# Substitutions in a nanobody against an ImmA/IrrE family metallo-endopeptidase

The target is an ImmA/IrrE family metallo-endopeptidase from Actinomycetes.

Target sequence: MAAKIVDGVIFICASLTQAARRSALGHELEHIDRGSEHDIPDSWFRRKEEQAVDIIAARKLIELDDLVEALTWTRGLPDRECAWELWTDVHTLTVRIAHLTPDERRYLSNELERRQL

Starting nanobody, numbered sequentially along the chain: EVQLVESGGRLVRTGGSLRLSCAASGSISSIGKMGWFRQAPGKEREVVALILLKLDFTWHADFVKGRFTISRDNAKNTVYLQMNSLKPEDTAVYYCAARDIYDGRRYWGQGTQVTVSS

A model of the two together, with the target as the first chain:
Amino acid sequence: MAAKIVDGVIFICASLTQAARRSALGHELEHIDRGSEHDIPDSWFRRKEEQAVDIIAARKLIELDDLVEALTWTRGLPDRECAWELWTDVHTLTVRIAHLTPDERRYLSNELERRQL
Amino acid sequence: EVQLVESGGRLVRTGGSLRLSCAASGSISSIGKMGWFRQAPGKEREVVALILLKLDFTWHADFVKGRFTISRDNAKNTVYLQMNSLKPEDTAVYYCAARDIYDGRRYWGQGTQVTVSS
Repeated sequence: MAAKIVDGVIFICASLTQAARRSALGHELEHIDRGSEHDIPDSWFRRKEEQAVDIIAARKLIELDDLVEALTWTRGLPDRECAWELWTDVHTLTVRIAHLTPDERRYLSNELERRQL
Repeated sequence: EVQLVESGGRLVRTGGSLRLSCAASGSISSIGKMGWFRQAPGKEREVVALILLKLDFTWHADFVKGRFTISRDNAKNTVYLQMNSLKPEDTAVYYCAARDIYDGRRYWGQGTQVTVSS
């Protein structure tokens, strides 16, 4: 089970498929009708918290300008060499890129284009 | 110029504990990030744990989470790696590393051997 209600806010795991998200939402709406307690496994909440911690860590560990420089070195490839240049692992690099804000994504794209990448 | 000296690596049994130390000296006022890397025979060097000195923020790779803890002693310019619940796959040379805030220059220690026997 991959959804949770906390203080009236429905949380749905972002890693679920579209079908799973629709199923989880419907399940949570049924629980709202019956009260606040839900059959969301403890592993789901632990995974959600770990994902949030990973996002915060990736943003602190990888500054945007450092990301631009590392991708310039690897000619735009966010690979193991890119992660090495950033003193991080591929997972942390992937999280950083997946959670770029729209402004950050625009800045990164512009900088790479300026550097003909 | 920055010098890093690791110490504390030795042979320990599976399930044992060990603490590594990294003493930093030289022009260290501009060092903003320090950490531990490791390299097993025939494998590439990989990051184990990092500390962002200005933020006092620590990070640990997933393969050591819950077992290893990076820390520092501000008074001694020393960074530590407490290693618990050691496994044979933790066998490697462990390197201390530091990175300058301003120019990104990287410094490495000589490495200290950790061997975990079954």

All structures and binding outcomes here are computed predictions, not measurements.

## Round 1: Y102->V and R106->K

Against the target, the variant with Y102->V and R106->K, both in CDR3, is predicted to perform better than the starting design. K106 does much of what the arginine does, forming a salt bridge with target E85, hydrogen bonding to its backbone and lying against target W87, though it gives up the packing against E85. Position 102 has no stable contact as either tyrosine or valine.

Elsewhere, binder F57 now reaches target L61, and binder R99 forms a salt bridge with target D66. These additions may explain the gain, but we cannot assign it to either substitution. Both carry forward, and this design becomes the reference, the best so far against which the next variant is judged.

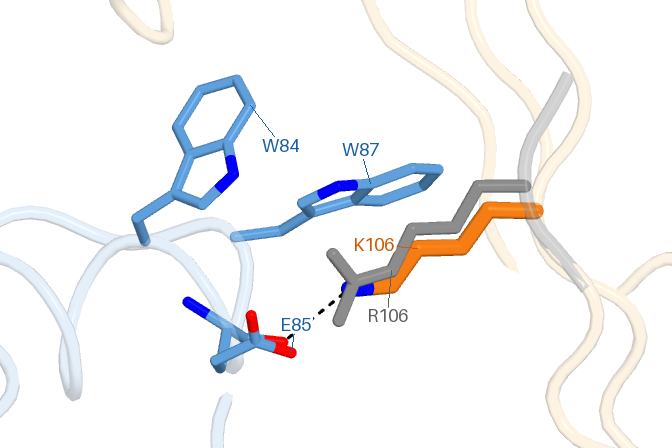
R106->K, with the old side chain in gray, the new one in orange and target W84, E85 and W87 in blue. These views use one predicted model apiece and draw its polar contacts as dashes; a bond that most other predictions lack is treated as absent in the text.

## Round 2: F57->L and W59->L

With F57->L and W59->L in CDR2, predicted binding worsens sharply. In the reference, binder F57 covers A57, K60 and L61 on a target helix, while binder W59 spans target L61 and the loop residue D89. The variant cannot be placed reliably on the target. Leucine is still hydrophobic, so the likely loss is the breadth and reach of one or both aromatic rings. Neither substitution is kept.

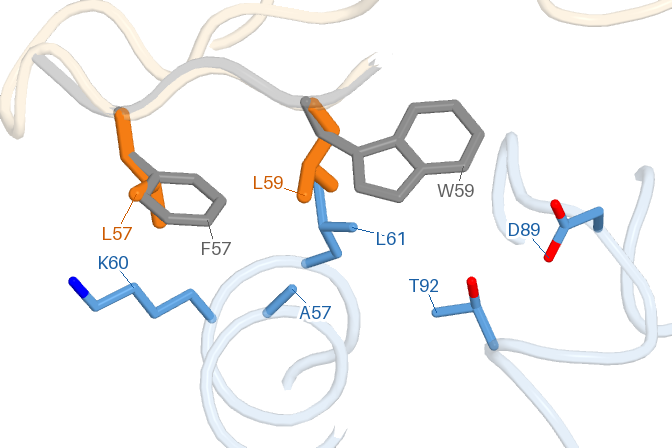
W59->L and F57->L, superposed on the reference pose, with target A57, K60, L61, D89 and T92.

## Round 3: F57->L and R99->E

In this binder, F57->L in CDR2 together with R99->E in CDR3 greatly reduces predicted binding. No dependable pose emerges, so we have only the old contacts to reason from. Binder R99 lies against target W87 and pairs with target D66, where a glutamate would face a like charge. That is plausibly unfavorable, but the binder also loses its F57 ring from the target helix, which could be enough by itself. The reference stands.

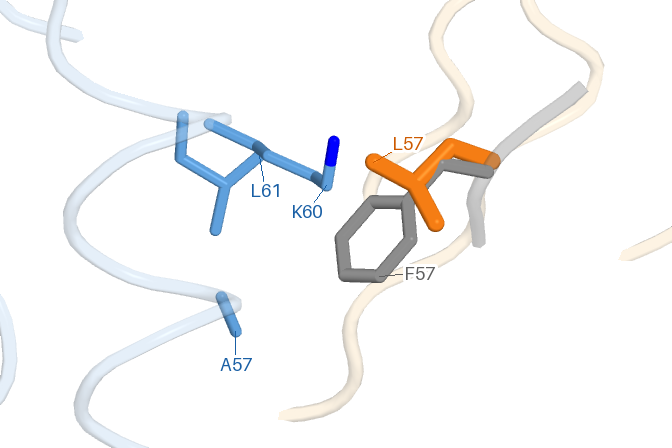
F57->L beside target A57, K60 and L61.

## Round 4: L50->V and R99->W

The variant with L50->V in CDR2 and R99->W in CDR3 is predicted to perform on par with the reference. Binder L50 rests on target L61, whereas the shorter valine only grazes target L61 and W87. Binder W99 gives up the salt bridge but lays its indole against target D66, L86 and W87.

The surroundings shift too. Binder V47 gains target W87 and binder W59 gains target T88, while binder W108 loses target W87 and binder D62 comes near the like-charged target D89. Gains and losses may simply cancel, and in this combination the salt bridge to target D66 appears dispensable. Neither substitution carries forward.

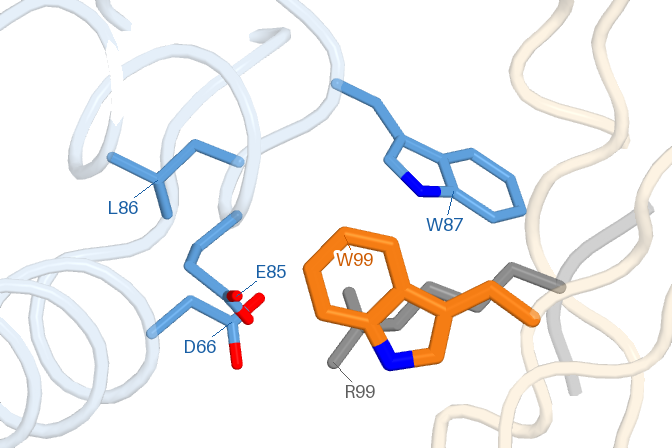
R99->W with target D66, E85, L86 and W87.

## Round 5: F57->L

Here F57->L is made alone, and predicted binding worsens severely. The model finds no convincing placement for the nanobody. This CDR2 substitution is therefore sufficient for a loss like those in rounds 2 and 3, which tell us little about W59->L or R99->E. The flat phenyl ring presumably covers target A57, K60 and L61 in a way that a smaller, branched side chain cannot. F57 stays.

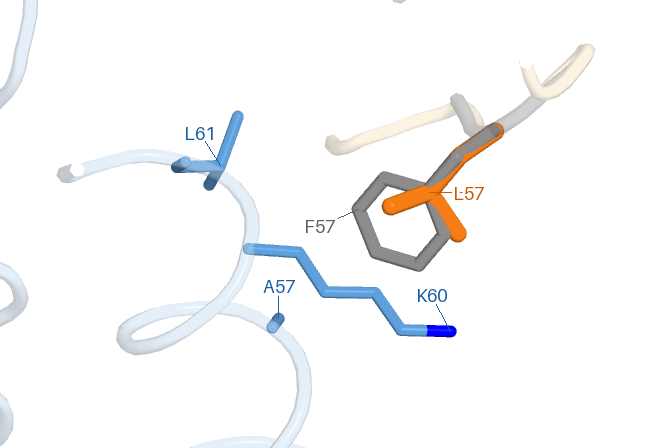
F57->L and the target helix residues A57, K60 and L61.

## Round 6: K33->W

In CDR1, K33->W strongly reduces predicted binding. The binder's lysine hydrogen bonds to the backbone of target L61 and lies against target W87, linking the helix to the loop. With tryptophan there is no reliable pose. A slender, flexible chain ending in a hydrogen bond donor seems to suit this spot, and a rigid indole probably cannot reproduce that geometry. The reference keeps K33.

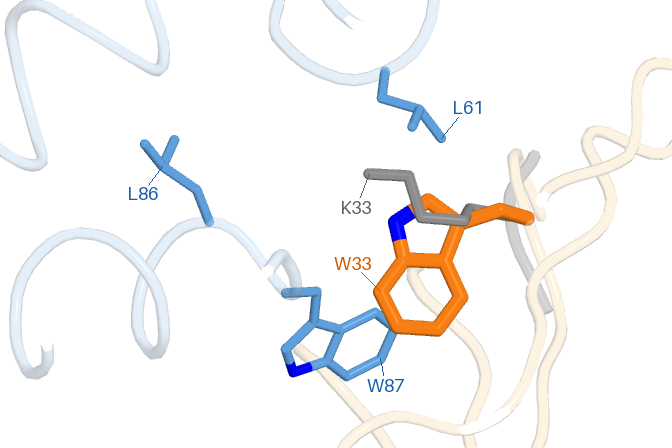
K33->W, overlaid on the reference pose, with target L61, L86 and W87.

## Round 7: K33->N and K106->Y

Against the target, the variant with K33->N in CDR1 and K106->Y in CDR3 is predicted to perform far worse than the reference. Its position on the target is uncertain. In the reference, both lysines touch target W87 and donate hydrogen bonds to the target backbone, K33 at L61 and K106 at E85. Asparagine can donate too but may be too short, and tyrosine lacks the charge for the salt bridge with target E85. Either could be responsible, and both are dropped.

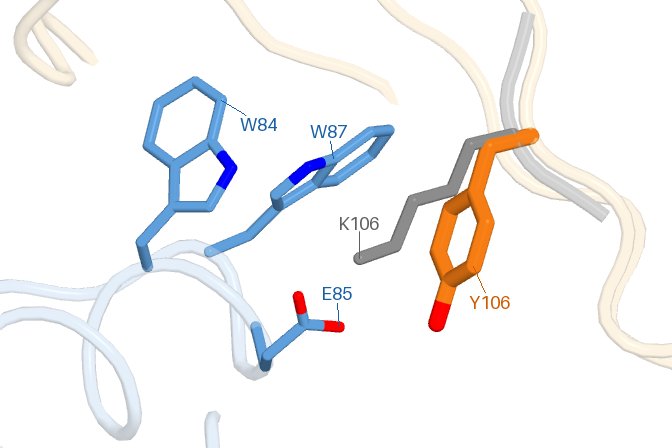
K106->Y, placed on the reference pose, with target W84, E85 and W87.

## Round 8: K33->L and K106->V

When the same positions receive K33->L and K106->V, predicted binding worsens greatly. No trustworthy complex is modelled. Aliphatic side chains could in principle still lie against target W87, but they can neither hydrogen bond to the backbone nor pair with target E85. This suggests that the charged tip of at least one lysine matters. The reference is unchanged.

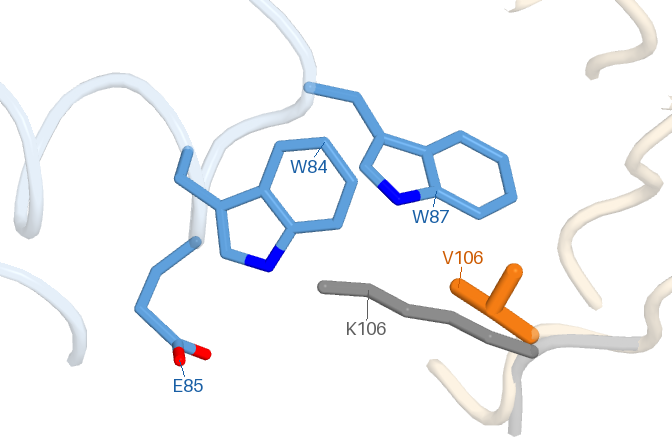
K106->V, superposed on the reference pose, with target W84, E85 and W87.

## Round 9: L55->E and F57->R

In CDR2, L55->E with F57->R sharply reduces predicted binding. Both original side chains lie against target K60, and the variant has no well-defined pose. Glutamate might pair with that lysine, but arginine would bring a positive charge near it and remove the ring that covers target A57 and L61. Given round 5, losing binder F57 is the likelier cause, although the pair does not isolate it. Neither is kept.

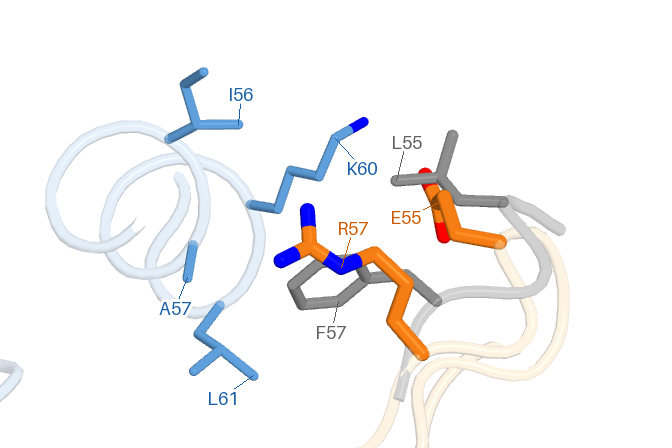
F57->R and L55->E with target I56, A57, K60 and L61.

## Round 10: L52->V and K106->W

The variant with L52->V in CDR2 and K106->W in CDR3 is predicted to bind far less well than the reference. The model does not settle on a pose. Binder L52 sits against target K60 and L61, and valine may fall short of them. Tryptophan at binder position 106 adds bulk and removes the charge that pairs with target E85. We cannot separate these effects, and the reference stands.

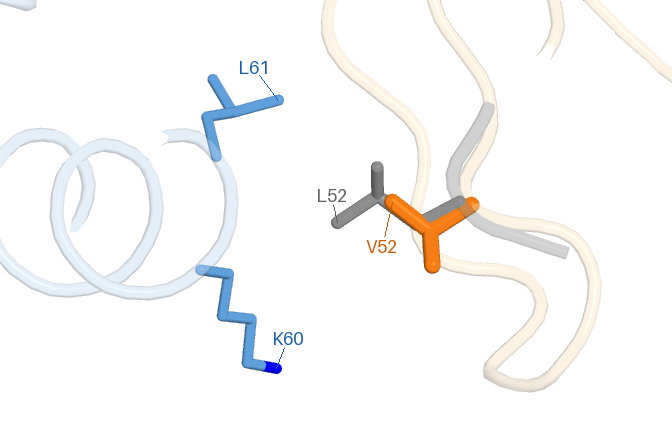
L52->V, overlaid on the reference pose, with target K60 and L61.

## Round 11: W59->Y and A97->Y

With W59->Y in CDR2 and A97->Y in CDR3, predicted binding falls steeply. There is no reliable complex to inspect. Tyrosine is smaller than the tryptophan spanning target L61 and D89, and much larger than the alanine touching target W87. The pair could therefore open a gap at one site and crowd the other. Both are set aside.

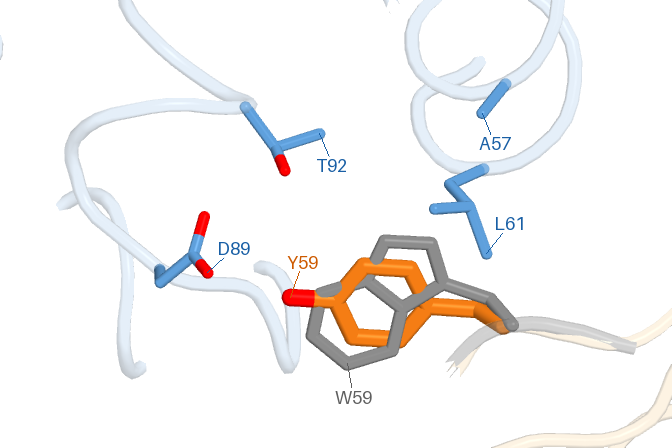
W59->Y, placed on the reference pose, with target A57, L61, D89 and T92.

## Round 12: A97->H

In this binder, A97->H at the base of CDR3 greatly reduces predicted binding. The variant has no credible pose. In the reference, target W87 nestles against the alanine methyl and the binder's framework aromatics F37 and W108. A ring at position 97 probably takes up room that the target's indole needs, which would also fit the tyrosine in round 11. A97 stays.

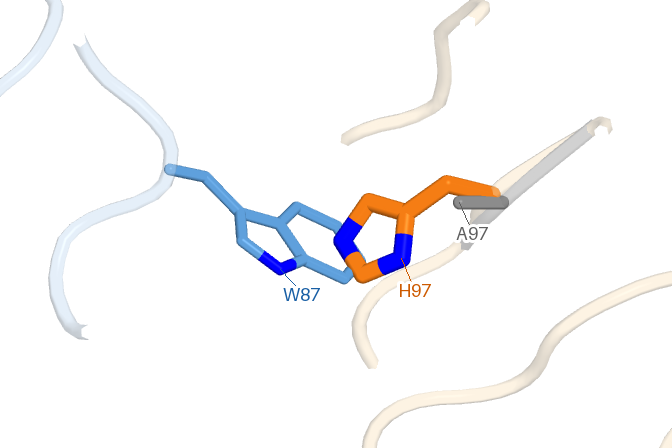
A97->H, superposed on the reference pose, with target W87.

## Round 13: L50->F and F57->E

Against the target, the CDR2 variant with L50->F and F57->E is predicted to perform far worse than the reference. Both original residues touch target L61, and the variant cannot be positioned with any certainty. Glutamate puts a charge on a largely nonpolar patch, even with target K60 nearby, while phenylalanine at binder position 50 may crowd it. Losing F57 could suffice, so the effect of L50->F remains unknown. Neither carries forward.

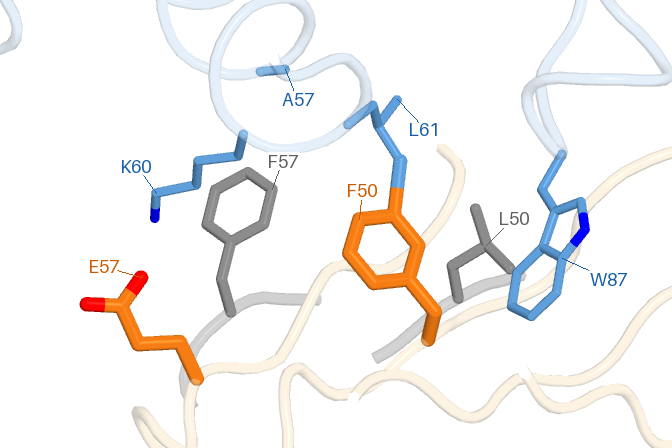
F57->E and L50->F with target A57, K60, L61 and W87.

## Round 14: M34->V and L55->Q

With M34->V in CDR1 and L55->Q in CDR2, predicted binding improves. Binder position 34 makes no persistent contact before or after, and glutamine at 55 gives up the leucine's contact with target K60 without gaining another. The contacts do not explain the improvement, though they suggest that packing from position 55 is not essential. Both substitutions enter the new reference.

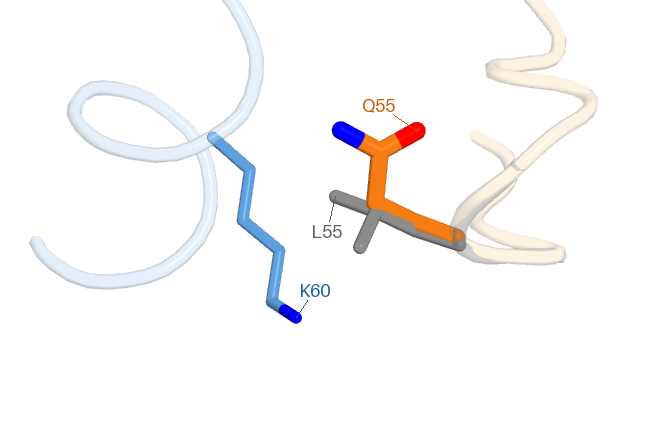
L55->Q with target K60.

## Round 15: L50->I

In CDR2, L50->I boosts predicted binding. Isoleucine rests on target L61 just as leucine does. It has the same volume but branches closer to the backbone, which may give a better fit while keeping the reach that valine lacks in round 4. The salt bridge from binder K106 to target E85 also registers as a gain, but it is already seen in round 1 and may come and go between models. I50 joins the reference.

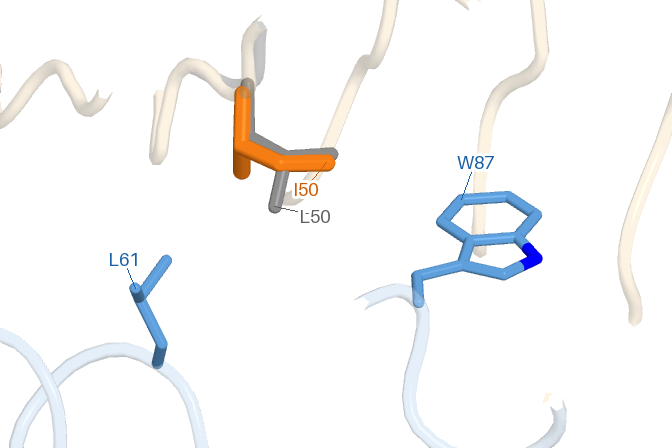
L50->I with target L61 and W87.

## Round 16: F57->L

Made on the updated reference, the F57->L variant is predicted to perform far worse. This time there is a pose to examine: binder L57 still touches target K60 and L61 but no longer reaches target A57. Binder K33 gains a hydrogen bond to the backbone of target L86, and binder I50 gains contact with target W87, yet these do not compensate. That supports the inference that the ring's full coverage of the helix matters. F57 is retained.

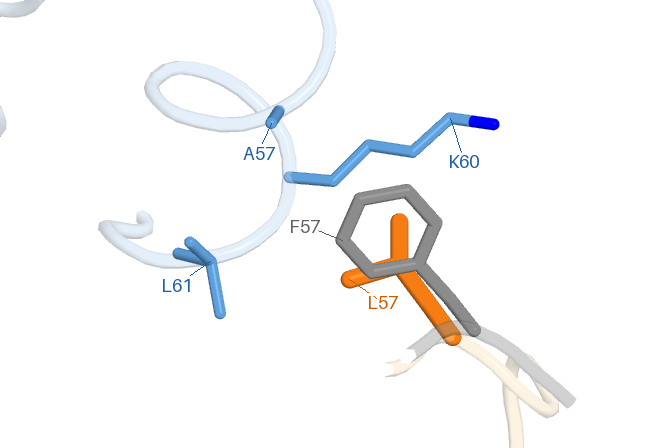
F57->L shown with target A57, K60 and L61.

## Round 17: K33->G and W59->Y

With K33->G in CDR1 and W59->Y in CDR2, predicted binding worsens drastically. The model offers no dependable arrangement. Glycine removes the side chain linking the backbone of target L61 to target W87 and may loosen CDR1, while tyrosine may cover target L61 and D89 less fully. As in round 11, W59->Y has a partner that could explain the loss, so its own cost is unresolved. Neither is kept.

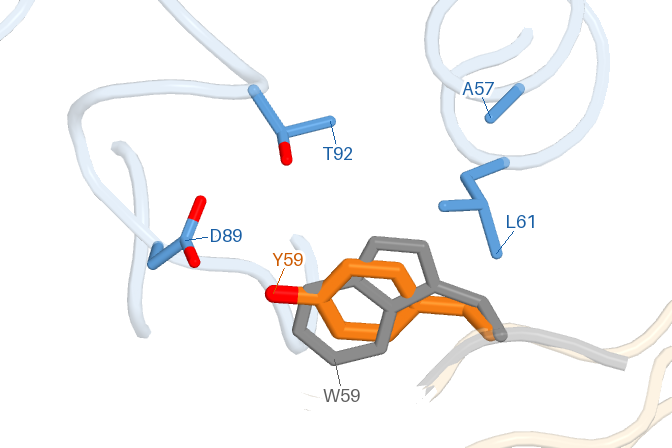
W59->Y, overlaid on the reference pose, with target A57, L61, D89 and T92.

## Round 18: R99->K and V102->S

In CDR3, R99->K with V102->S leaves predicted binding about the same. Lysine preserves both the salt bridge to target D66 and the contact with target W87, as one might expect of another long, positive side chain. Binder position 102 still has no lasting contact. Binder K33 gains a hydrogen bond to the backbone of target L86 with no evident net benefit, and the reference stays as it is.

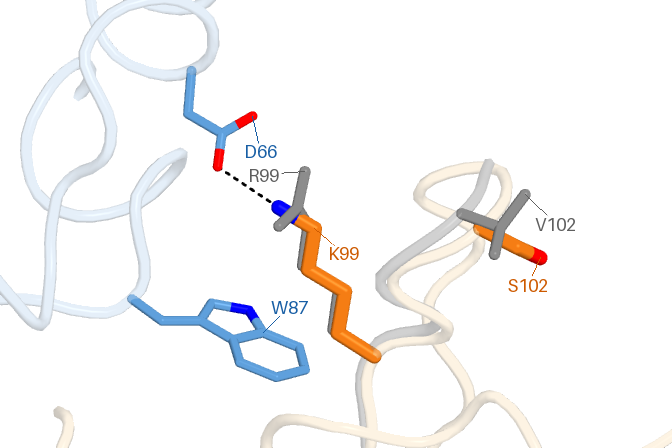
R99->K and V102->S with target D66 and W87.

## The resulting design

The best design is the one from round 15, carrying M34->V, L50->I, L55->Q, Y102->V and R106->K. It is predicted to bind far better than the starting nanobody, and its interface is modelled with confidence.

Final sequence: EVQLVESGGRLVRTGGSLRLSCAASGSISSIGKVGWFRQAPGKEREVVAIILLKQDFTWHADFVKGRFTISRDNAKNTVYLQMNSLKPEDTAVYYCAARDIVDGRKYWGQGTQVTVSS

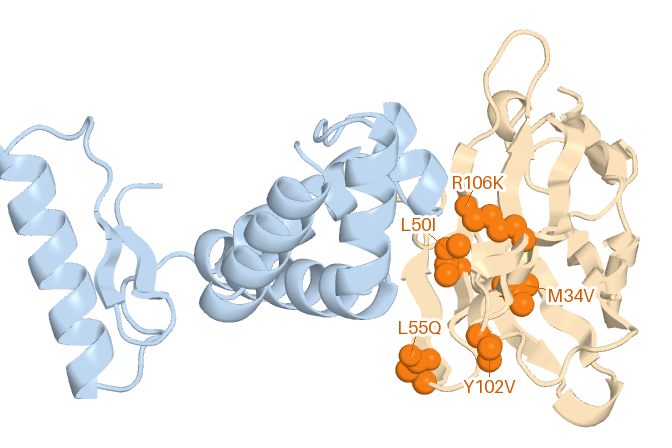
The whole final complex, with the target in pale blue, the binder in pale orange and the side chains that differ from the start as orange spheres.

## What this target wants from a binder

The predictions favor a binder that holds both the target helix bearing A57, K60 and L61 and the stretch around target W84 and W87. On the helix they favor closely fitted hydrophobic side chains from CDR2: a phenyl ring at 57 and isoleucine over leucine at 50, alongside L52 and W59, neither of which is varied alone.

Around the target's tryptophans, the favored designs keep a small alanine at binder position 97 and the framework residues F37, R45 and W108. Binder E44 pairs with target R80, and binder V47 touches target T88. These framework contacts persist from start to finish but are not tested by substitution.

Long, positive side chains complete the modelled interface, each lying against target W87. Binder K33 reaches the backbone of target L61, binder K106 pairs with target E85, and arginine or lysine at binder position 99 pairs with target D66. Position 99 also accepts tryptophan, at least together with L50->V, and positions 34, 55 and 102, which make no stable contact in the final design, leave room for variation.

The predictions argue against replacing binder F57, putting a ring at 97, or trading away K33. Replacing K106 with an uncharged residue also looks risky, though that evidence comes only from paired substitutions. The predicted gains come in rounds that preserve the chemistry of the central contacts while adjusting their shape or changing residues at the margins.